The target is a DUF1508 domain-containing protein from Betaproteobacteria.

Target sequence: MSASFQLKKSVDGQFYFSLRAADGLSVLRSETYTTLASARNGIESVRKNAGTESRYAFEKSANGKSYFNLKAANGQIIGSSPLYADPNGAKQAADTVRHHAATAPVHDA

Starting nanobody (VHH), numbered sequentially rather than by an antibody scheme: QLQLVESGGGLVQAGGSMRLSCAASRNIGYYYMGWHRQAPGKQRELVAKIGNIGTYYADSVKGRFTISRDNTKNTVYLQMNSLKVEDTAVYYCAAWTFMGEEPYWGQGTQVTVSS

This is the structural model for those sequences.
């Protein structure tokens, strides 16, 4: 299975997306949006920005785990990776997003 | 360890206003912060959350409650206006990642709305 965006409804009734890698694991998830249209626009923003390495900010969580944020040109965060125990996990997830997000299809969940 | 400390609770008459504050012990980066409440005999429910790009409010509080954040103080606020007896609960500050990872909870602060 190729990488794909999953467009979902959260328990609080808002909308979000995740990008699943070919192995079925999520590598990027958005904040929730009030409308489905805004979540779809968020996916398009990921597609536009995923190829630009300067849009990736690698960070540490409150417990010292590694993750990244993907940013739009204006600096706004458009998605975040899961937390990884090892910085290489975050780097591999970012590589997946960089290589696959622009062409990944969208599946409504 | 990250700690969340709530303040501002207490007793208020119906129709009144109250502001809750929650200070994080350090900068927590790109977490949601928010408020949950638990009335006696009921399950804890999300009242409001604030992320990097937007806010969420439960239907029962829309138009009456406002969540805001001061990143320079690592503090989130819940302004509660037009309070109702039904708003009586213990209010808990929380912080969590976009995936719900690493949830942190404050100790809770009692809000009591009298008729």

Nothing here is measured in the laboratory: all structures and effects on binding are computed predictions.

Is changing the binder's isoleucine 53 to tyrosine an improvement or a regression in binding? A predicted regression. In the binder's CDR2 loop, Ile53 makes a backbone hydrogen bond to target Glu31 and rests against target Glu31, Tyr33 and Gln76. The variant cannot be placed reliably on the target, so it is unclear what the larger ring disturbs. The starting design remains the baseline, the best design so far, on which the next step builds.

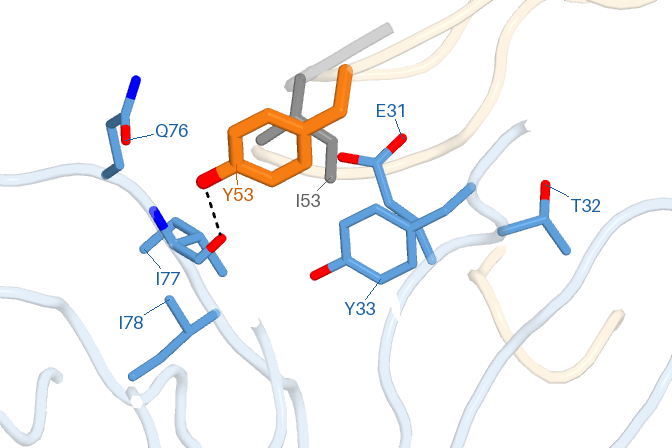
Isoleucine 53 to tyrosine near target Glu31, Tyr33 and Gln76, with the old side chain gray, the new one orange and target residues blue. Dashes in these pictures mark polar contacts in a single prediction; the text follows the consensus of the predictions, so the two can differ.

Is asparagine 52 to valine a gain-of-affinity substitution? No, predicted affinity falls sharply. Asn52, also in CDR2, forms a backbone hydrogen bond to target Glu31, while the variant has no dependable binding position. A nonpolar, branched side chain may be a poor neighbor for that glutamate or may strain the loop. Asn52 stays.

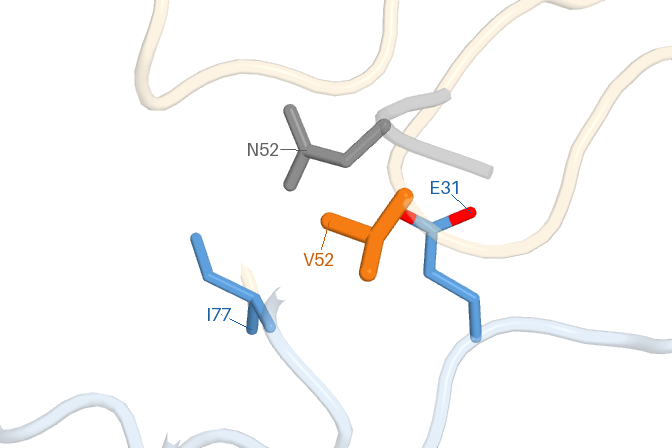
Asparagine 52 to valine near target Glu31 and Ile77, with the variant overlaid on the baseline's pose.

Is threonine 97 to tyrosine likely to strengthen binding? No, it is expected to weaken it greatly. Thr97 in CDR3 only grazes target Leu83, yet replacing it leaves the arrangement of the complex uncertain. One reading is that there is no room for an aromatic ring: little contact need not mean free space. The baseline is unchanged.

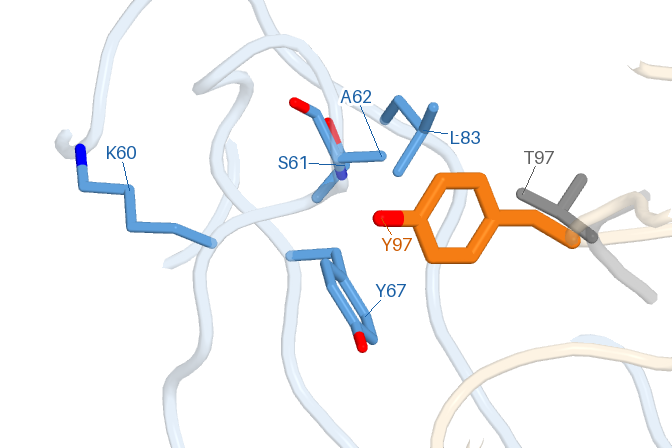
Threonine 97 to tyrosine near target Ala62, Tyr67 and Leu83, with the variant overlaid on the baseline's pose.

Should glutamate 101 to threonine be classed as affinity-enhancing, affinity-reducing or neutral? Strongly affinity-reducing, by prediction. Glu101 in CDR3 lies against target Pro82 and Leu83 and hydrogen-bonds to the Leu83 backbone. No convincing complex emerges with threonine, which may be too short to reach that backbone. Glu101 is kept.

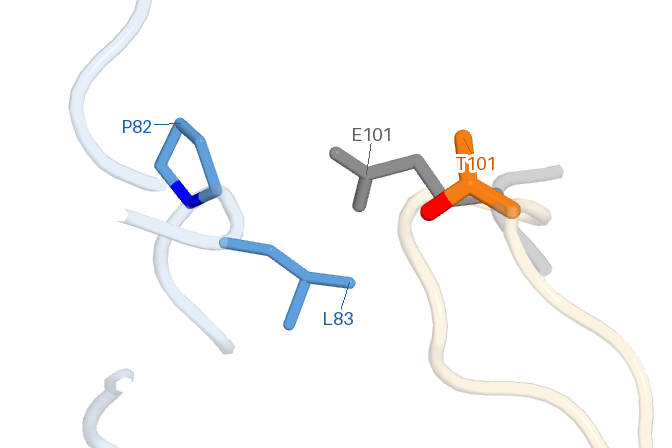
Glutamate 101 to threonine beside target Pro82 and Leu83.

What does tyrosine 104 to tryptophan do to binding? It enhances predicted binding. At the end of CDR3, Tyr104 touches target Ala62 and hydrogen-bonds to target Asn63. Trp104 instead spreads over target Ser61, Ala62 and Tyr67, and its broader ring plausibly covers this patch better.

Contacts shift elsewhere too. Binder Arg26 gains a salt bridge to target Glu59, and binder Asn52 and Thr97 settle against target Glu31 and Tyr67, respectively. Target Asp12 loses its salt bridge with binder Lys49 and its contact with binder Tyr56, while binder Glu102 loses its hydrogen bond to target Ser61. The Trp104 variant becomes the baseline.

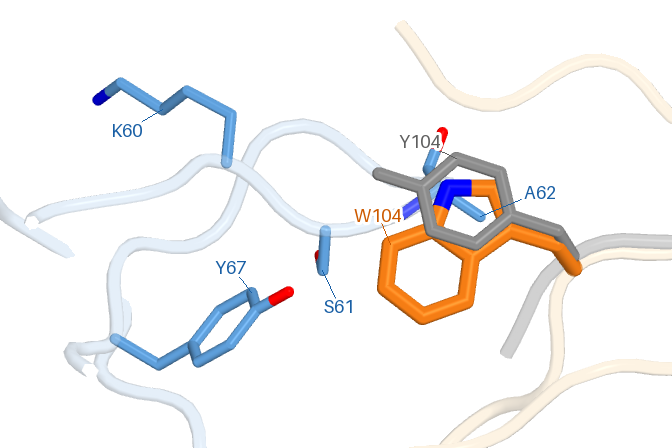
Tyrosine 104 to tryptophan near target Ser61, Ala62 and Tyr67, with the old binder overlaid on the new pose.

Should methionine 99 to tryptophan be considered a downgrade from the baseline? No, it is predicted to be essentially a lateral move. Met99 in CDR3 contacts target Arg29, Ser81 and Pro82. Tryptophan keeps these, reaches target Ser26, Leu28 and Ser80, and hydrogen-bonds to the backbones of Ser80 and Ser81. The contacts do not explain why this wider footprint brings no gain, and Met99 stays.

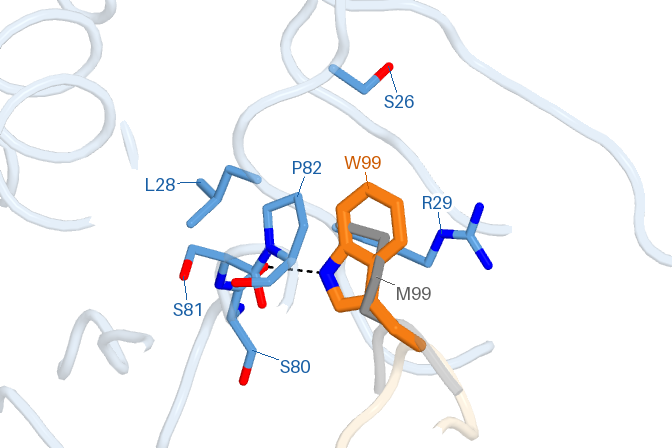
Methionine 99 to tryptophan among target Ser26, Leu28, Arg29, Ser80, Ser81 and Pro82.

In terms of binding, is tyrosine 32 to asparagine an improvement or a regression? A large computed regression. Tyr32 in CDR1 leans on target Glu31 and hydrogen-bonds to the backbone of target Thr32. The variant has no well-defined fit. Asparagine can also form hydrogen bonds, but probably lacks the reach and flat surface to do both jobs, so the baseline keeps Tyr32.

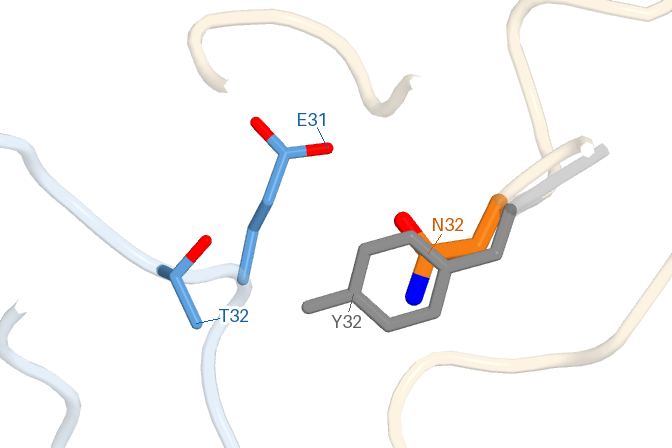
Tyrosine 32 to asparagine beside target Glu31 and Thr32.

Does asparagine 52 to aspartate bring a gain of affinity? No, it greatly reduces modelled affinity. In this baseline, binder Asn52 sits against target Glu31 and hydrogen-bonds to it through both backbone and side chain. Aspartate has nearly the same shape, but it replaces a hydrogen-bond donor with a negative charge that would be expected to repel the glutamate. The variant cannot be positioned with confidence and is dropped.

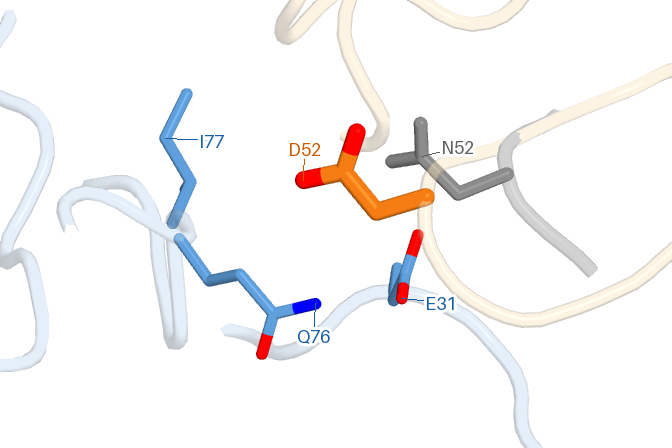
Asparagine 52 to aspartate near target Glu31, Gln76 and Ile77.

Is phenylalanine 98 to asparagine likely to strengthen binding? No, the prediction is much weaker binding. Phe98 in CDR3 nestles against target Ser30, Glu31 and Ile77, and without it no trustworthy complex is found. A small polar amide probably cannot replace the ring's contact with the isoleucine and the carbon stem of the glutamate. Phe98 remains.

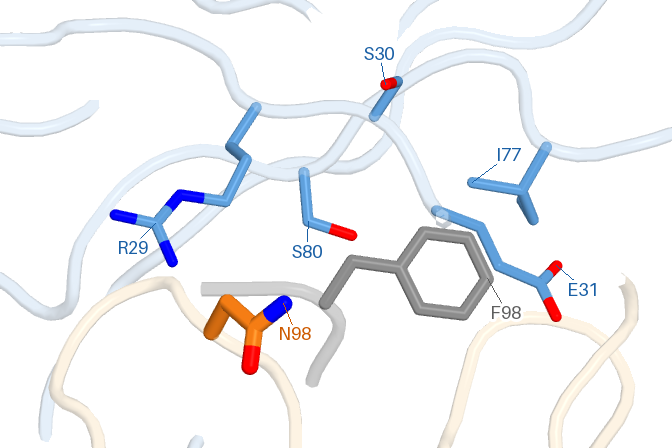
Phenylalanine 98 to asparagine near target Ser30, Glu31 and Ile77, with the variant overlaid on the baseline's pose.

Is isoleucine 53 to tryptophan affinity-enhancing, affinity-reducing or neutral? It is predicted to be strongly affinity-reducing. Like Ile53, Trp53 lies against target Glu31 and Tyr33, but the backbone hydrogen bond to Glu31 disappears. Elsewhere, binder Tyr30 gains contact with target Gln76, and binder Tyr31 a hydrogen bond to target Tyr67. The double ring may be too bulky, though the contacts alone do not account for so large a loss. The baseline stands.

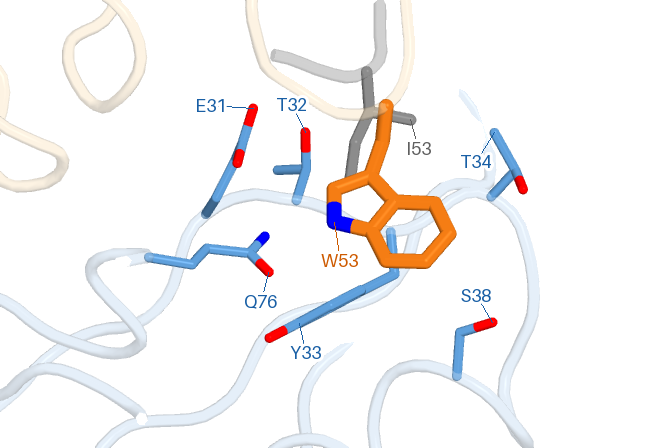
Isoleucine 53 to tryptophan near target Glu31, Thr32, Tyr33 and Gln76.

What does arginine 26 to serine do to binding? It leaves predicted binding about the same. Arg26 in CDR1 forms a salt bridge with target Glu59, whereas serine makes no lasting contact with the target. The bridge seems to contribute little, as is common where water competes for charged groups. With no advantage from this step, Arg26 is retained.

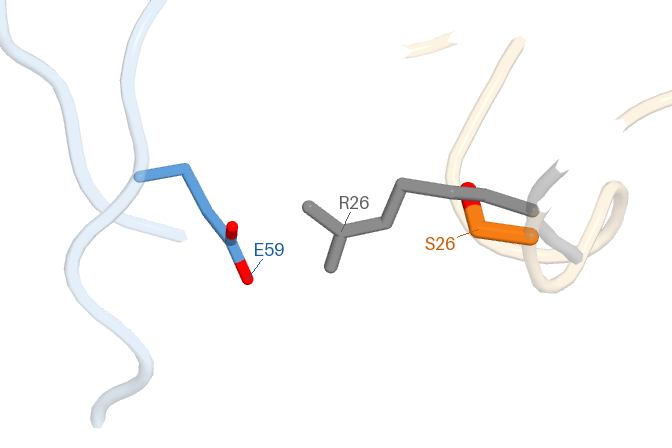
Arginine 26 to serine beside target Glu59.

Does tryptophan 104 to aspartate count as a downgrade from the baseline? Yes, a severe predicted downgrade. The substitution removes the ring that covers target Ser61, Ala62 and Tyr67, and the binder's placement becomes uncertain. Together with the earlier step at this position, this suggests that the patch favors a broad aromatic surface over a small charged group. Trp104 stays.

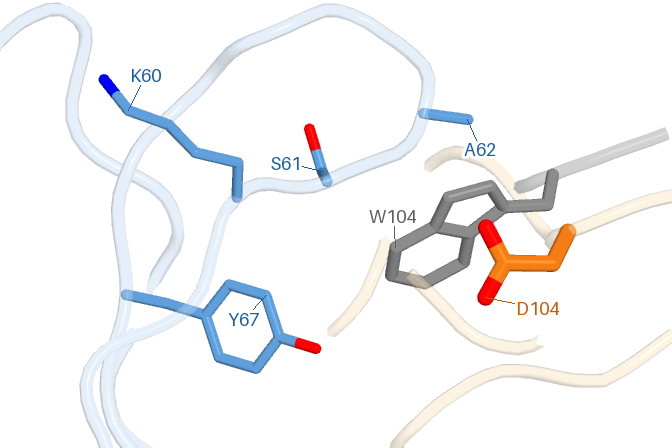
Tryptophan 104 to aspartate near target Lys60, Ser61, Ala62 and Tyr67.

With Trp104 now in the binder, is isoleucine 53 to tyrosine an improvement or a regression? An improvement in predicted binding. Tyr53 keeps isoleucine's contact with target Glu31 and Tyr33 but gives up the backbone hydrogen bond to Glu31, and binder Phe98 loses touch with target Ser30. These changes do not explain the gain, although a single ring may fit where tryptophan's double ring does not.

The same substitution fares worse in the starting design, which differs only at position 104, so its effect appears to depend on a residue in another loop. Tyr53 joins Trp104 in the baseline.

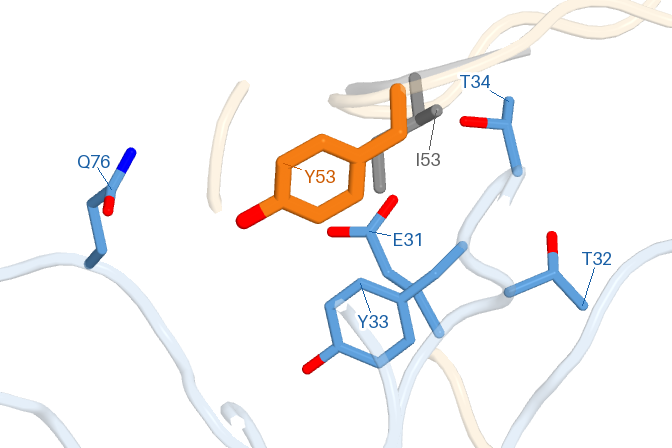
Isoleucine 53 to tyrosine near target Glu31, Tyr33, Thr34 and Gln76.

Is proline 103 to tryptophan a gain-of-affinity substitution? No, it reduces computed affinity. Pro103 in CDR3 only brushes target Ala62, and tryptophan finds no stable partner on the target. Binder Tyr31 gains a hydrogen bond to the target Ala62 backbone, and binder Lys49 gains a salt bridge to target Asp12 and a hydrogen bond to target Thr32. However, binder Arg26, Thr97 and Phe98 part from target Glu59, Tyr67 and Ile77, respectively. Proline's rigidity may help set the loop's shape, and Pro103 is kept.

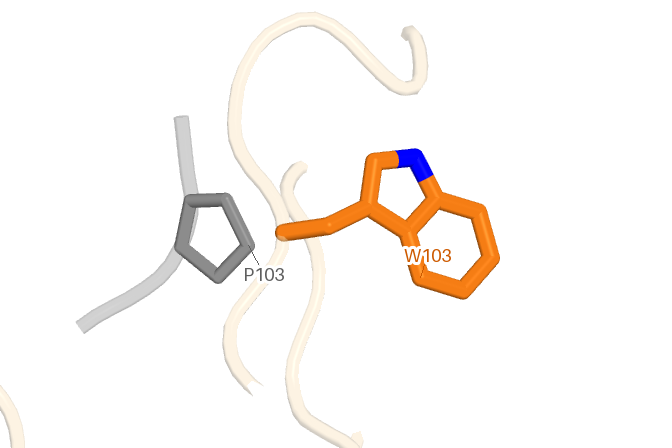
Proline 103 to tryptophan, with no target residue near enough to be drawn.

Is glutamate 101 to methionine likely to strengthen binding? No, it is expected to weaken it considerably. Binder Glu101 rests on target Leu83 and hydrogen-bonds to its backbone, while methionine hardly reaches that residue. New contacts of binder Phe98 with target Ser30 and binder Glu102 with target Asn63 do not compensate. Since short, polar threonine and long, nonpolar methionine both fare badly, the position probably needs both reach and a good hydrogen-bond acceptor. Glu101 stays.

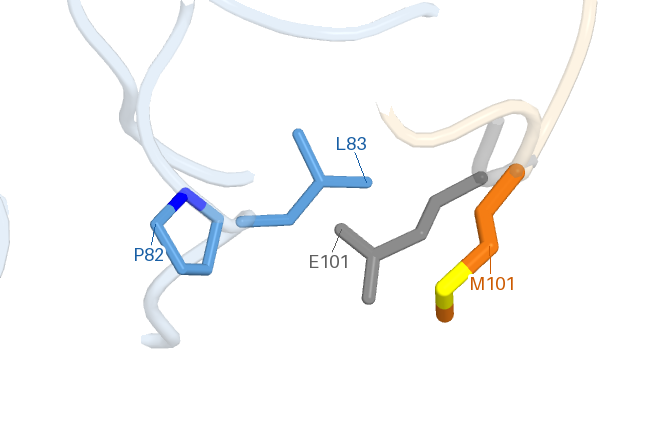
Glutamate 101 to methionine beside target Pro82 and Leu83.

How should glycine 54 to serine be classed: affinity-enhancing, affinity-reducing or neutral? Affinity-enhancing, by prediction. Gly54 in CDR2 makes only glancing contact with target Gln14. Ser54 hydrogen-bonds to target Gln14 and to both the side chain and backbone of target Thr32. A small hydroxyl group seems well suited to this polar spot, engaging groups that glycine leaves unused. Ser54 is carried forward.

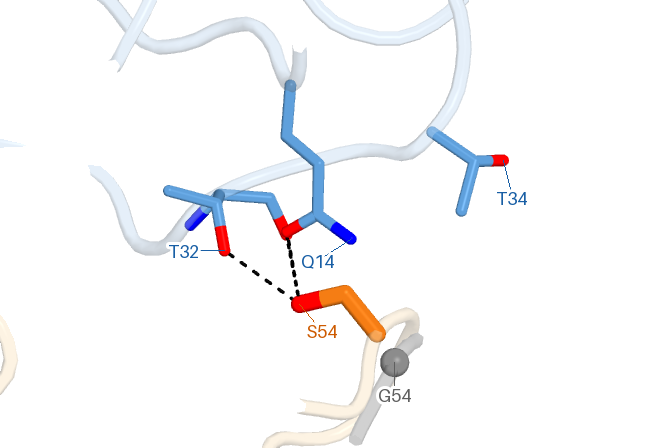
Glycine 54 to serine near target Gln14, Thr32 and Thr34.

The best design overall combines tyrosine 104 to tryptophan, isoleucine 53 to tyrosine and glycine 54 to serine. It is predicted to bind far better than the starting nanobody, and its interface is modelled with confidence.

Final sequence: QLQLVESGGGLVQAGGSMRLSCAASRNIGYYYMGWHRQAPGKQRELVAKIGNYSTYYADSVKGRFTISRDNTKNTVYLQMNSLKVEDTAVYYCAAWTFMGEEPWWGQGTQVTVSS

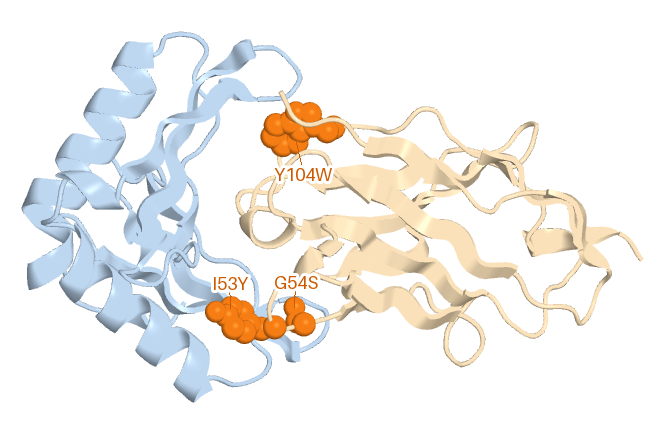
The whole final complex, with the target pale blue, the binder pale orange and the side chains that differ from the start shown as orange spheres.

Against this target, the predictions favor a binder that surrounds target Glu31 and Thr32. On the binder, that means aromatic rings at Tyr32 and Phe98, a neutral hydrogen-bond donor at Asn52 and a small hydroxyl at Ser54, which also reaches target Gln14. Tyrosine is preferred at binder position 53, beside target Tyr33, when Trp104 is present. In CDR3, the predictions also favor the broad ring of Trp104 over target Ser61, Ala62 and Tyr67, and a long hydrogen-bond acceptor, Glu101, at the backbone of target Leu83.

They disfavor shrinking the binder's aromatics at 32, 98 or 104 to small polar or charged residues, as well as valine or aspartate at 52, threonine or methionine at 101, tyrosine at 97, and tryptophan at 53 or 103. Binder positions 26 and 99 appear more forgiving, since neither losing the salt bridge at the first nor widening the contacts at the second appreciably changes predicted binding.